The target was an acetyltransferase from Arsenophonus, possibly a single domain of it.

Target sequence: MLVRLALPTEAEKLVNIERSAATLFRQIPELAWVADEQGKSVNQHLEFIVDGDCWVAVEEQQLVGFIEVEVMDKALHIWELSVDSRWQRRGIGQSLLQQAIIQAKQLNCDHVTLTTFRDVAWNGAYYQKLGFTIIPAEKLTLPLQAILKREVAYGFIASSRCAMQYTV

Starting minibinder: QVTRERILENLFAVADVFARRLAEEYKAKGKVPIDASALASELKAEIEASGDPAGVLTEFMSKYGDFTPTRRERLERQVRRLREEEEQ

Modelled complex:
Amino acid sequence: MLVRLALPTEAEKLVNIERSAATLFRQIPELAWVADEQGKSVNQHLEFIVDGDCWVAVEEQQLVGFIEVEVMDKALHIWELSVDSRWQRRGIGQSLLQQAIIQAKQLNCDHVTLTTFRDVAWNGAYYQKLGFTIIPAEKLTLPLQAILKREVAYGFIASSRCAMQYTV
Amino acid sequence: QVTRERILENLFAVADVFARRLAEEYKAKGKVPIDASALASELKAEIEASGDPAGVLTEFMSKYGDFTPTRRERLERQVRRLREEEEQ
């Protein structure tokens, strides 16, 4: 398995990986709608790729996962971590997360942050096993508050979402 | 030649992004509007005609300040890596 920066011509493949990963939510009736949502467009993925903010995992000569990040002050925020549904539980997500932690260190960030479903096994519990902790509501930064608010406006149930951080 | 075509495709996608960003910046600042599609087409023609296609984009990005040196280096390295993979 190889982890590297995405190439601009790979943006369409990221659309497909994101859609594949979302199908896992069909297992949870109240979140099944997530599996049918339109993810990021090709142009939205291109924005991350061109800025050097998208890493891909390659296995058997195909893209099997990706991670998209953005620096927010002293945090590297993870916007998306997706692994193809057929490649689950093979350490691909962990390898992509480790790349984000390396990147955060190189950029002198204090934390890696994300928002996720608190109680979904491949979300909150998964990140906790990898050293992330839930950020209490009173300690949320203004950027993280804004992100969670936008998620609610999009249709997410606020109590099902949380922000998490890994300390670099 | 095949390697050059792959490099150009990636540089064209970058040109599309930067043209769109510049047009959006000009609109946001109340400057004379830029036609993003026309600018992208012009950049692609320069890239295709150049003996140094990546250099065209590097010069454009330096002029308009949209790309950090570190991010530029990483993208250029990955484009070079794609070229090497296709030659195998």

All structures and effects on binding described here were inferred by computation, and none was observed experimentally.

The variant p.Glu9Leu + p.Arg21Tyr + p.Phe67Tyr ranked far worse than the starting parent sequence. Binder Arg21, in helix 1, had formed salt bridges with the target's Glu47 and Asp51 and hydrogen-bonded to the Glu47 backbone. Neutral tyrosine cannot pair charges, which may explain why no reliable complex emerged. Binder Glu9 had only grazed target Thr9, and Phe67 had lacked a steady contact.

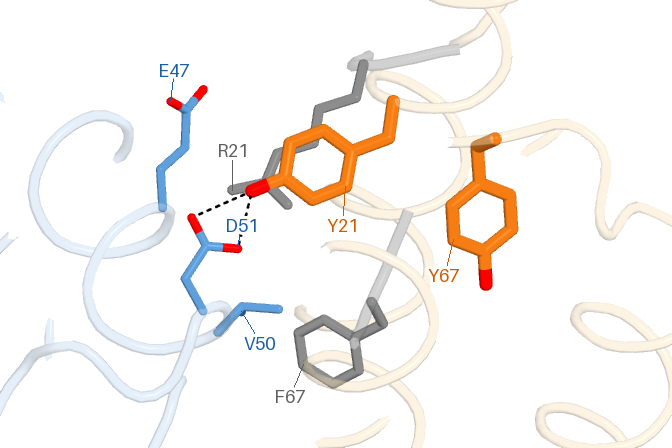
Binder p.Arg21Tyr + p.Phe67Tyr, with old side chains in gray, new ones in orange and target Glu47, Val50 and Asp51 in blue. In every panel, a dashed line is a polar contact in that particular model; a bond that most other predictions lack is treated as absent in the text.

With p.Asn10Tyr + p.Arg21Tyr + p.Arg81Val, the design was far inferior by the score. Its placement became uncertain. Besides Arg21, the binder gave up Asn10, which had rested against the target's Pro8 and Thr9 and hydrogen-bonded to Thr9 and its backbone. A bulky ring probably could not reproduce that fit.

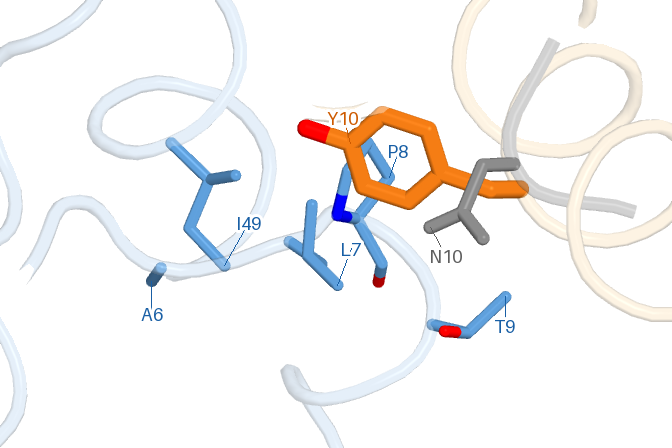
Binder p.Asn10Tyr overlaid on the parent's pose, with target Pro8 and Thr9.

The pair p.Arg21Asp + p.Phe67Leu ranked far worse. Binder Asp21 would bring a negative charge toward the target's acidic Glu47 and Asp51, so repulsion plausibly contributed to the lack of a dependable pose.

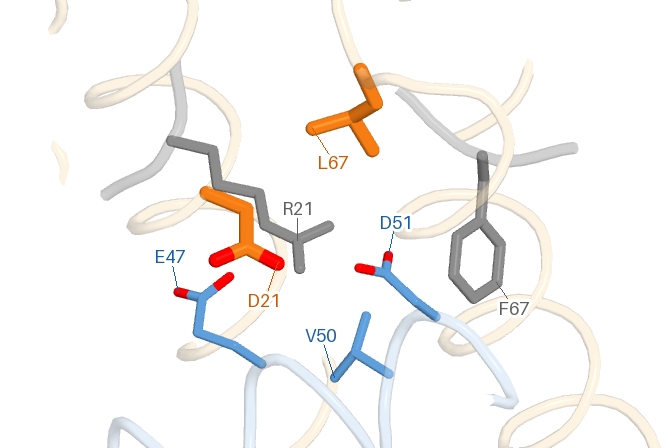
Binder p.Arg21Asp + p.Phe67Leu overlaid on the parent's pose, with target Glu47 and Asp51.

By the score, p.Phe18Met + p.Leu75Tyr was inferior. Binder Phe18 in helix 1 and Leu75 in helix 4 had each only brushed target Val50. Such light contacts did not explain why the variant's position was unresolved.

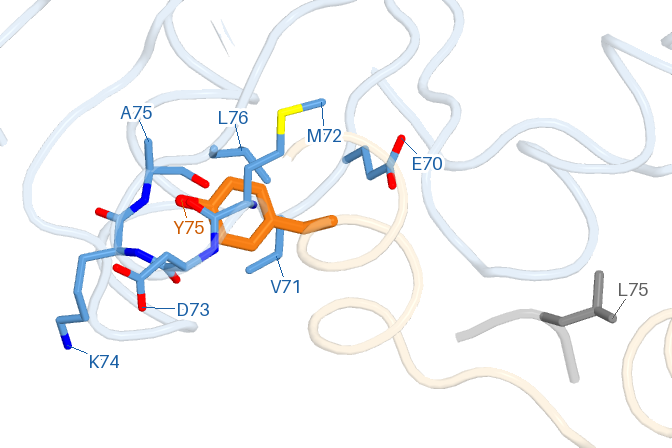
Binder p.Leu75Tyr overlaid on the parent's pose, with target Glu70 through Leu76.

The substitutions p.Asn10Tyr + p.Ala13His + p.Gln78Trp ranked far worse. Binder Ala13 had lain lightly against the target's Pro8 and Leu46, and Gln78 against its Leu5 and Leu7. Three larger side chains may have crowded this surface while removing Asn10's hydrogen bonds, and no credible arrangement was found.

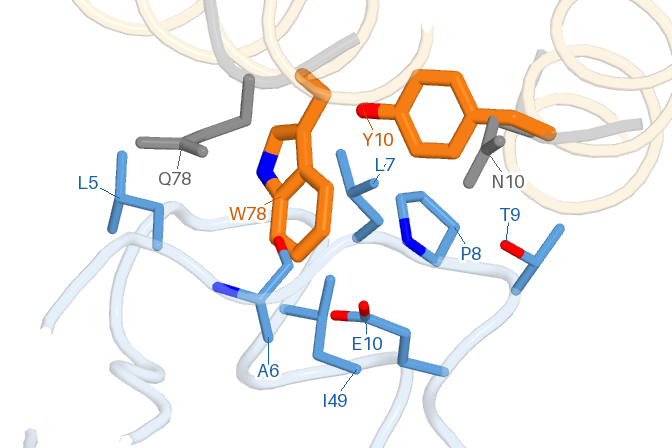
Binder p.Gln78Trp and p.Asn10Tyr overlaid on the parent's pose, with target Leu5 through Thr9.

Combining p.Arg21Lys + p.Arg71Asn gave an inferior score. The binder kept a positive charge at position 21 but lost Arg71, which had leaned on target Asp51, and its docking became unreliable. Lysine may have been a poor substitute for arginine's branched, multiply bonding tip, although either change could have been responsible.

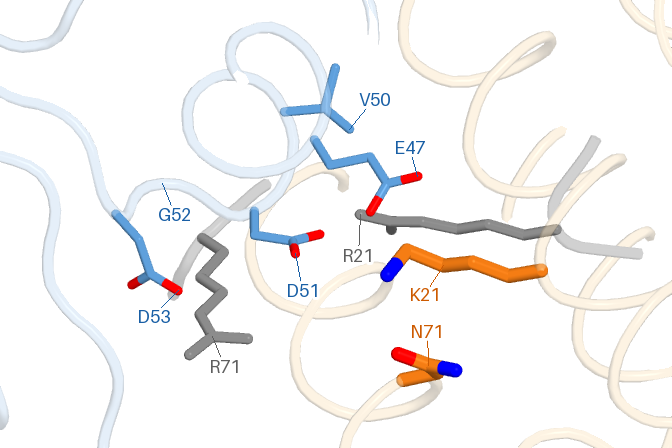
Binder p.Arg21Lys + p.Arg71Asn, with target Glu47 and Asp51.

The variant p.Arg71His + p.Gln78Glu ranked far worse. Both substitutions made the binder's helix 4 less positive, and histidine may not have reached target Asp51 as arginine had. Without a trustworthy pose, their effects could not be separated.

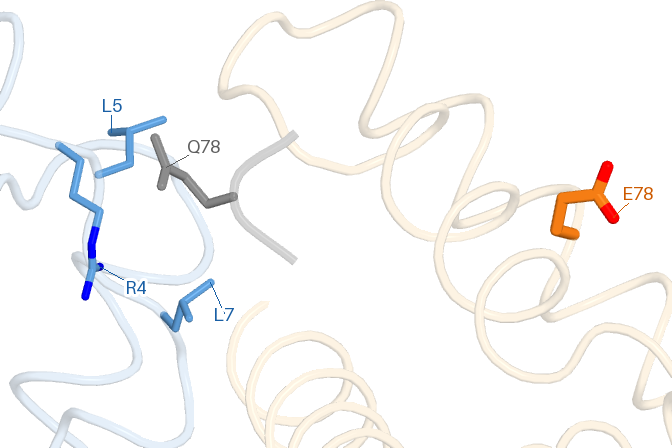
Binder p.Gln78Glu overlaid on the parent's pose, with target Arg4, Leu5 and Leu7.

The pair p.Met61Val + p.Glu85Leu was superior by the score and became the parent sequence. Binder position 85 traded a faint contact with target Arg4 for one with Leu7, a suitably nonpolar neighbor for leucine, while position 61 stayed out of steady contact. Elsewhere, binder Ala13 settled onto target Pro8, and binder Arg81 approached the like-charged target Arg4. A small repositioning may have helped, but the contacts gave no clear cause.

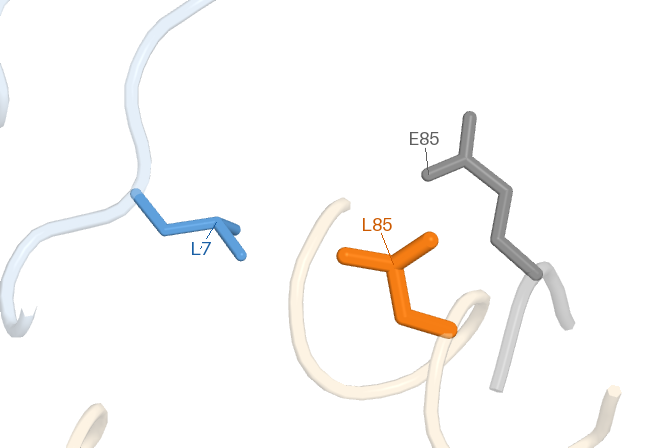
Binder p.Glu85Leu with target Leu7, the old binder overlaid on the new pose.

Against this parent, p.Arg20Asn + p.Arg81Lys ranked far worse. Binder Arg20 had lain against target Asn43 and formed a salt bridge with Glu47, which short, neutral asparagine could not do. Binder Arg81 had rested on target Leu5 and hydrogen-bonded to the backbone of Leu5 and Ala6. With both replaced, the complex could not be modelled reliably.

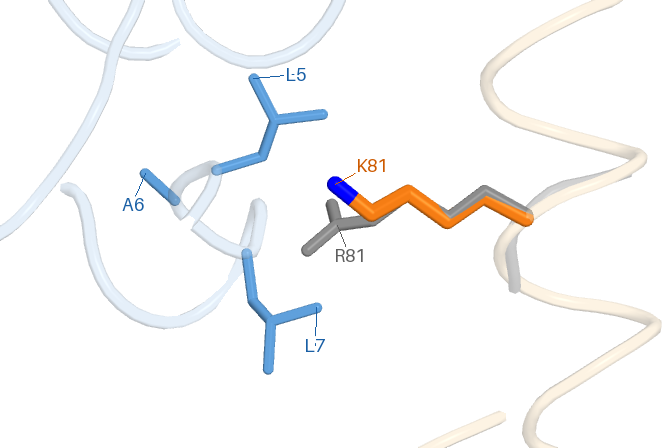
Binder p.Arg81Lys overlaid on the parent's pose, with target Leu5, Ala6 and Leu7.

The score was far inferior for p.Arg21Asn + p.Arg74Asn. Binder Arg74 had pressed against target Asp51 and paired with Asp53, while Arg21 had bridged target Glu47 and Asp51. Removing both positive charges from this acidic patch probably explained the uncertain placement.

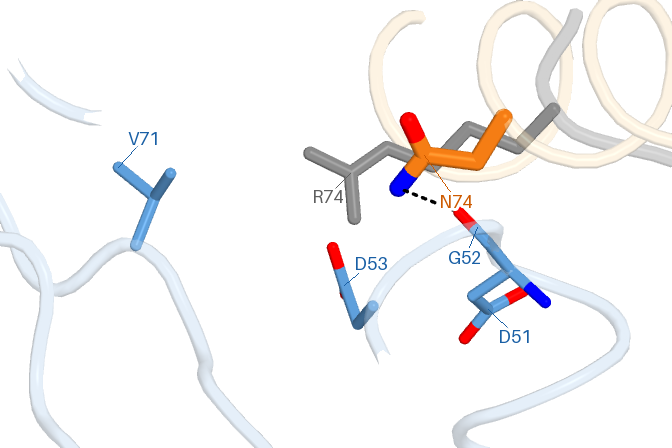
Binder p.Arg74Asn, with target Asp51, Gly52 and Asp53.

The variant p.Glu9Leu + p.Arg81Lys ranked far worse. Binder Leu9 grazed target Thr9 just as glutamate had, but Lys81 kept none of arginine's contacts. Binder Ala13 also left target Pro8, although Phe18 settled on target Val50. Since lysine preserved the charge, the result suggested that position 81 depended on arginine's reach and hydrogen bonds to the target backbone.

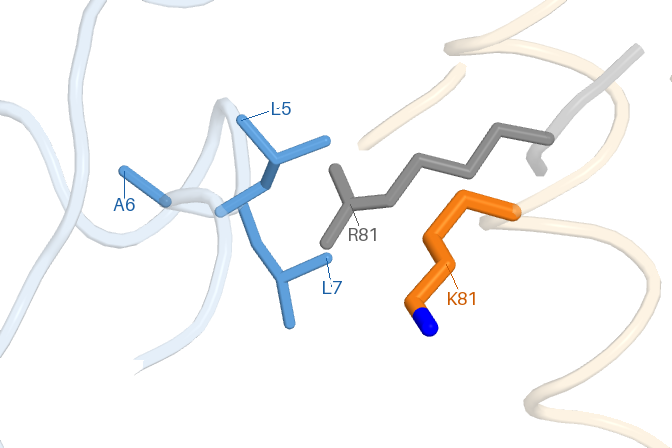
Binder p.Arg81Lys, with target Leu5, Ala6 and Leu7.

With p.Arg74Lys + p.Glu76Leu, the score was far superior, and both substitutions entered the parent sequence. Binder Lys74 retained the packing against target Asp51 and the salt bridge to Asp53. Binder Gln78 gained a hydrogen bond to the backbone of target Val50. Position 76 had no steady contact either way, but losing its negative charge may have suited the acidic patch. Neither substitution could be credited alone.

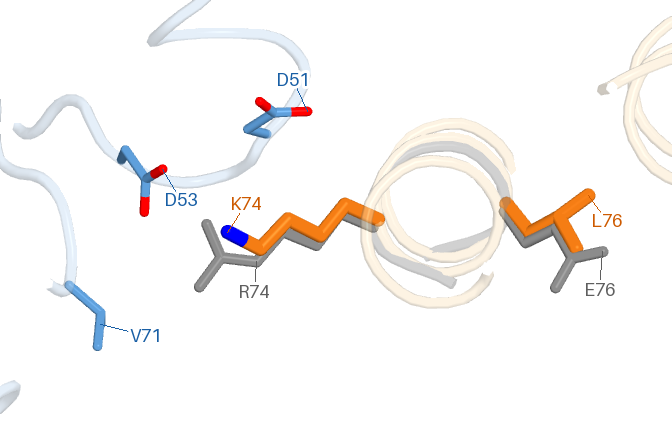
Binder p.Arg74Lys + p.Glu76Leu, with target Asp51 and Asp53.

The combination p.Val17Ser + p.Thr68Lys + p.Gln78Asp ranked far worse. No dependable pose remained. Binder Val17 had covered the target's Leu46 and Val50, a hydrophobic surface ill suited to serine. Binder Gln78 had rested on target Val50 and bonded to the backbone of Ile49 and Val50, which the shorter aspartate probably could not match. Binder Thr68, in a loop, had made no steady contact.

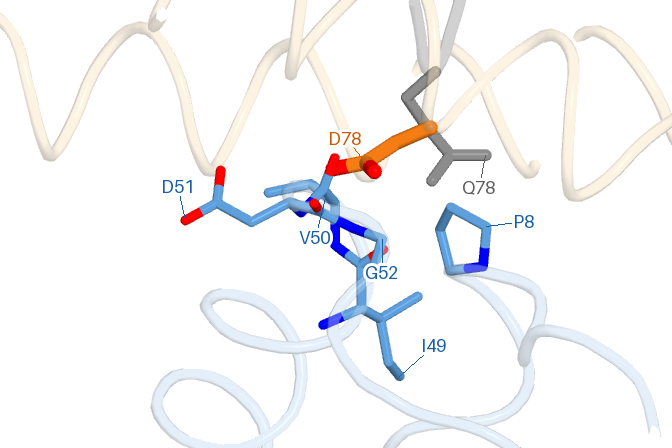
Binder p.Gln78Asp overlaid on the parent's pose, with target Ile49 and Val50.

The variant p.Val2Met + p.Leu75Ile + p.Val79Ile ranked better, and all three substitutions were carried forward. The longer Met2, in the binder's N-terminal loop, reached target Leu7, adding a hydrophobic contact that may have helped. Binder Ile75 touched target Val50 more lightly than leucine had, and position 79 remained without a steady partner. Binder Arg21 regained its hydrogen bond to the backbone of target Glu47, while binder Arg71 lost a salt bridge to that residue.

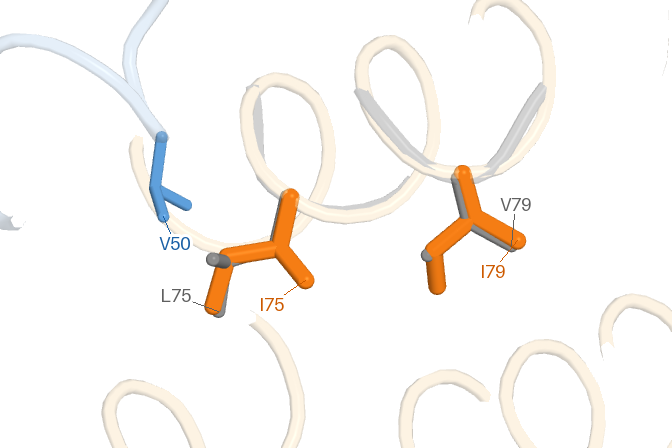
Binder p.Leu75Ile + p.Val79Ile, with target Val50.

The pair p.Phe12Val + p.Gln78Glu was about level by the score and was not adopted. Binder Glu78 still lay on target Val50 but lost glutamine's backbone hydrogen bonds, and position 12 made no steady contact. Binder Arg77 gained a bond to the backbone of target Asp51, while binder Arg81 lost its bond to target Leu5 and moved away from Arg4. These shifts may have offset one another; glutamate at 78 was tolerated in this setting.

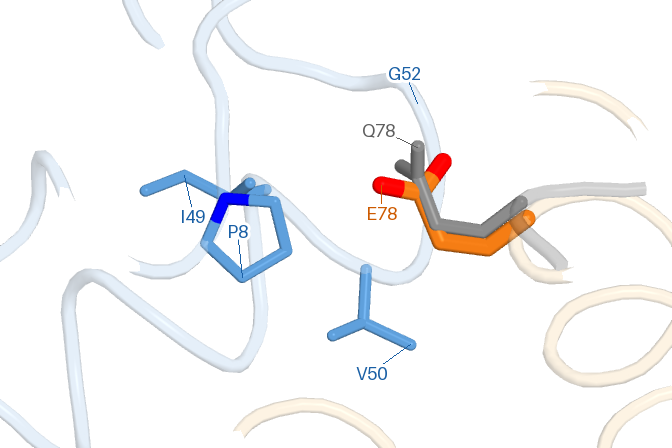
Binder p.Gln78Glu, with target Ile49 and Val50.

The substitutions p.Arg20Lys + p.Arg81Lys ranked far worse. Neither binder lysine held a steady contact, so the links to target Asn43, Glu47, Leu5 and Ala6 from these positions disappeared. Binder Arg21 also lost its backbone bond to target Glu47, and Gln78 came off target Val50. Positive charge alone appeared insufficient to hold the two helices in place.

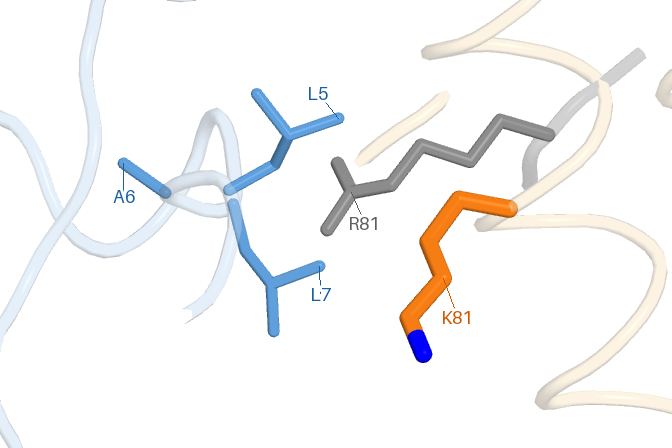
Binder p.Arg81Lys, with target Leu5, Ala6 and Leu7.

By the score, p.Arg21Gln + p.Lys74Arg was inferior. Binder Gln21 hydrogen-bonded to target Glu47 but gave up both salt bridges, and the restored Arg74 paired with target Asp51 instead of Asp53. Binder Gln78 shifted from target Val50 to Pro8, while binder Leu82 lost Pro8. The reduced charge pairing was a plausible cause.

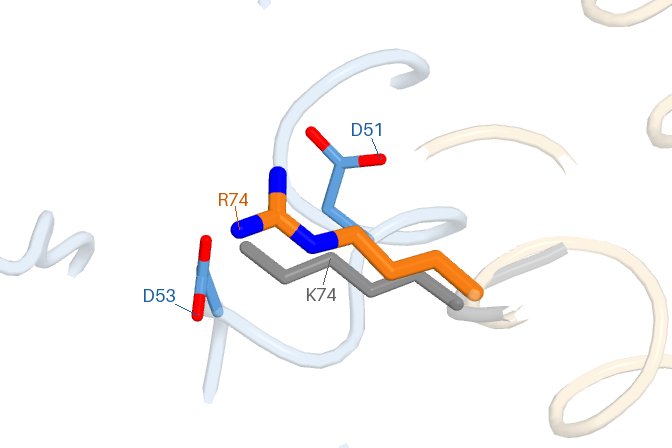
Binder p.Lys74Arg, with target Asp51 and Asp53.

The best design carried p.Val2Met + p.Met61Val + p.Arg74Lys + p.Leu75Ile + p.Glu76Leu + p.Val79Ile + p.Glu85Leu. It ranked far better than the start, and its interface was predicted with confidence.

Final sequence: QMTRERILENLFAVADVFARRLAEEYKAKGKVPIDASALASELKAEIEASGDPAGVLTEFVSKYGDFTPTRREKILRQIRRLRELEEQ

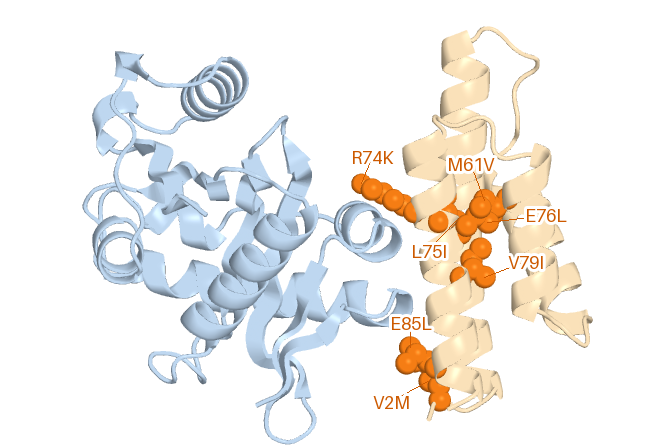
The final complex, with the target in pale blue, the binder in pale orange and side chains that differ from the start as orange spheres.

The predictions favored a binder that met the target's acidic Glu47, Asp51 and Asp53 with Arg20, Arg21 and Lys74 on helices 1 and 4. They also favored nonpolar cover: binder Ala13, Val14 and Leu82 on target Pro8, Ala13 and Val17 on target Leu46, Val17 on target Val50, and Met2 on target Leu7. Hydrogen bonds came from binder Asn10 to target Thr9, from Arg81 to the target's Leu5 and Ala6 backbone and, less critically, from Gln78 to its Ile49 and Val50 backbone.

The changes to avoid, as predicted, were replacing binder Arg20, Arg21 or Arg81, even with lysine, removing the charge at 74, placing bulky rings at 10, 13, 75 or 78, and making 17 polar. Because every variant combined substitutions, each of these preferences remained an inference.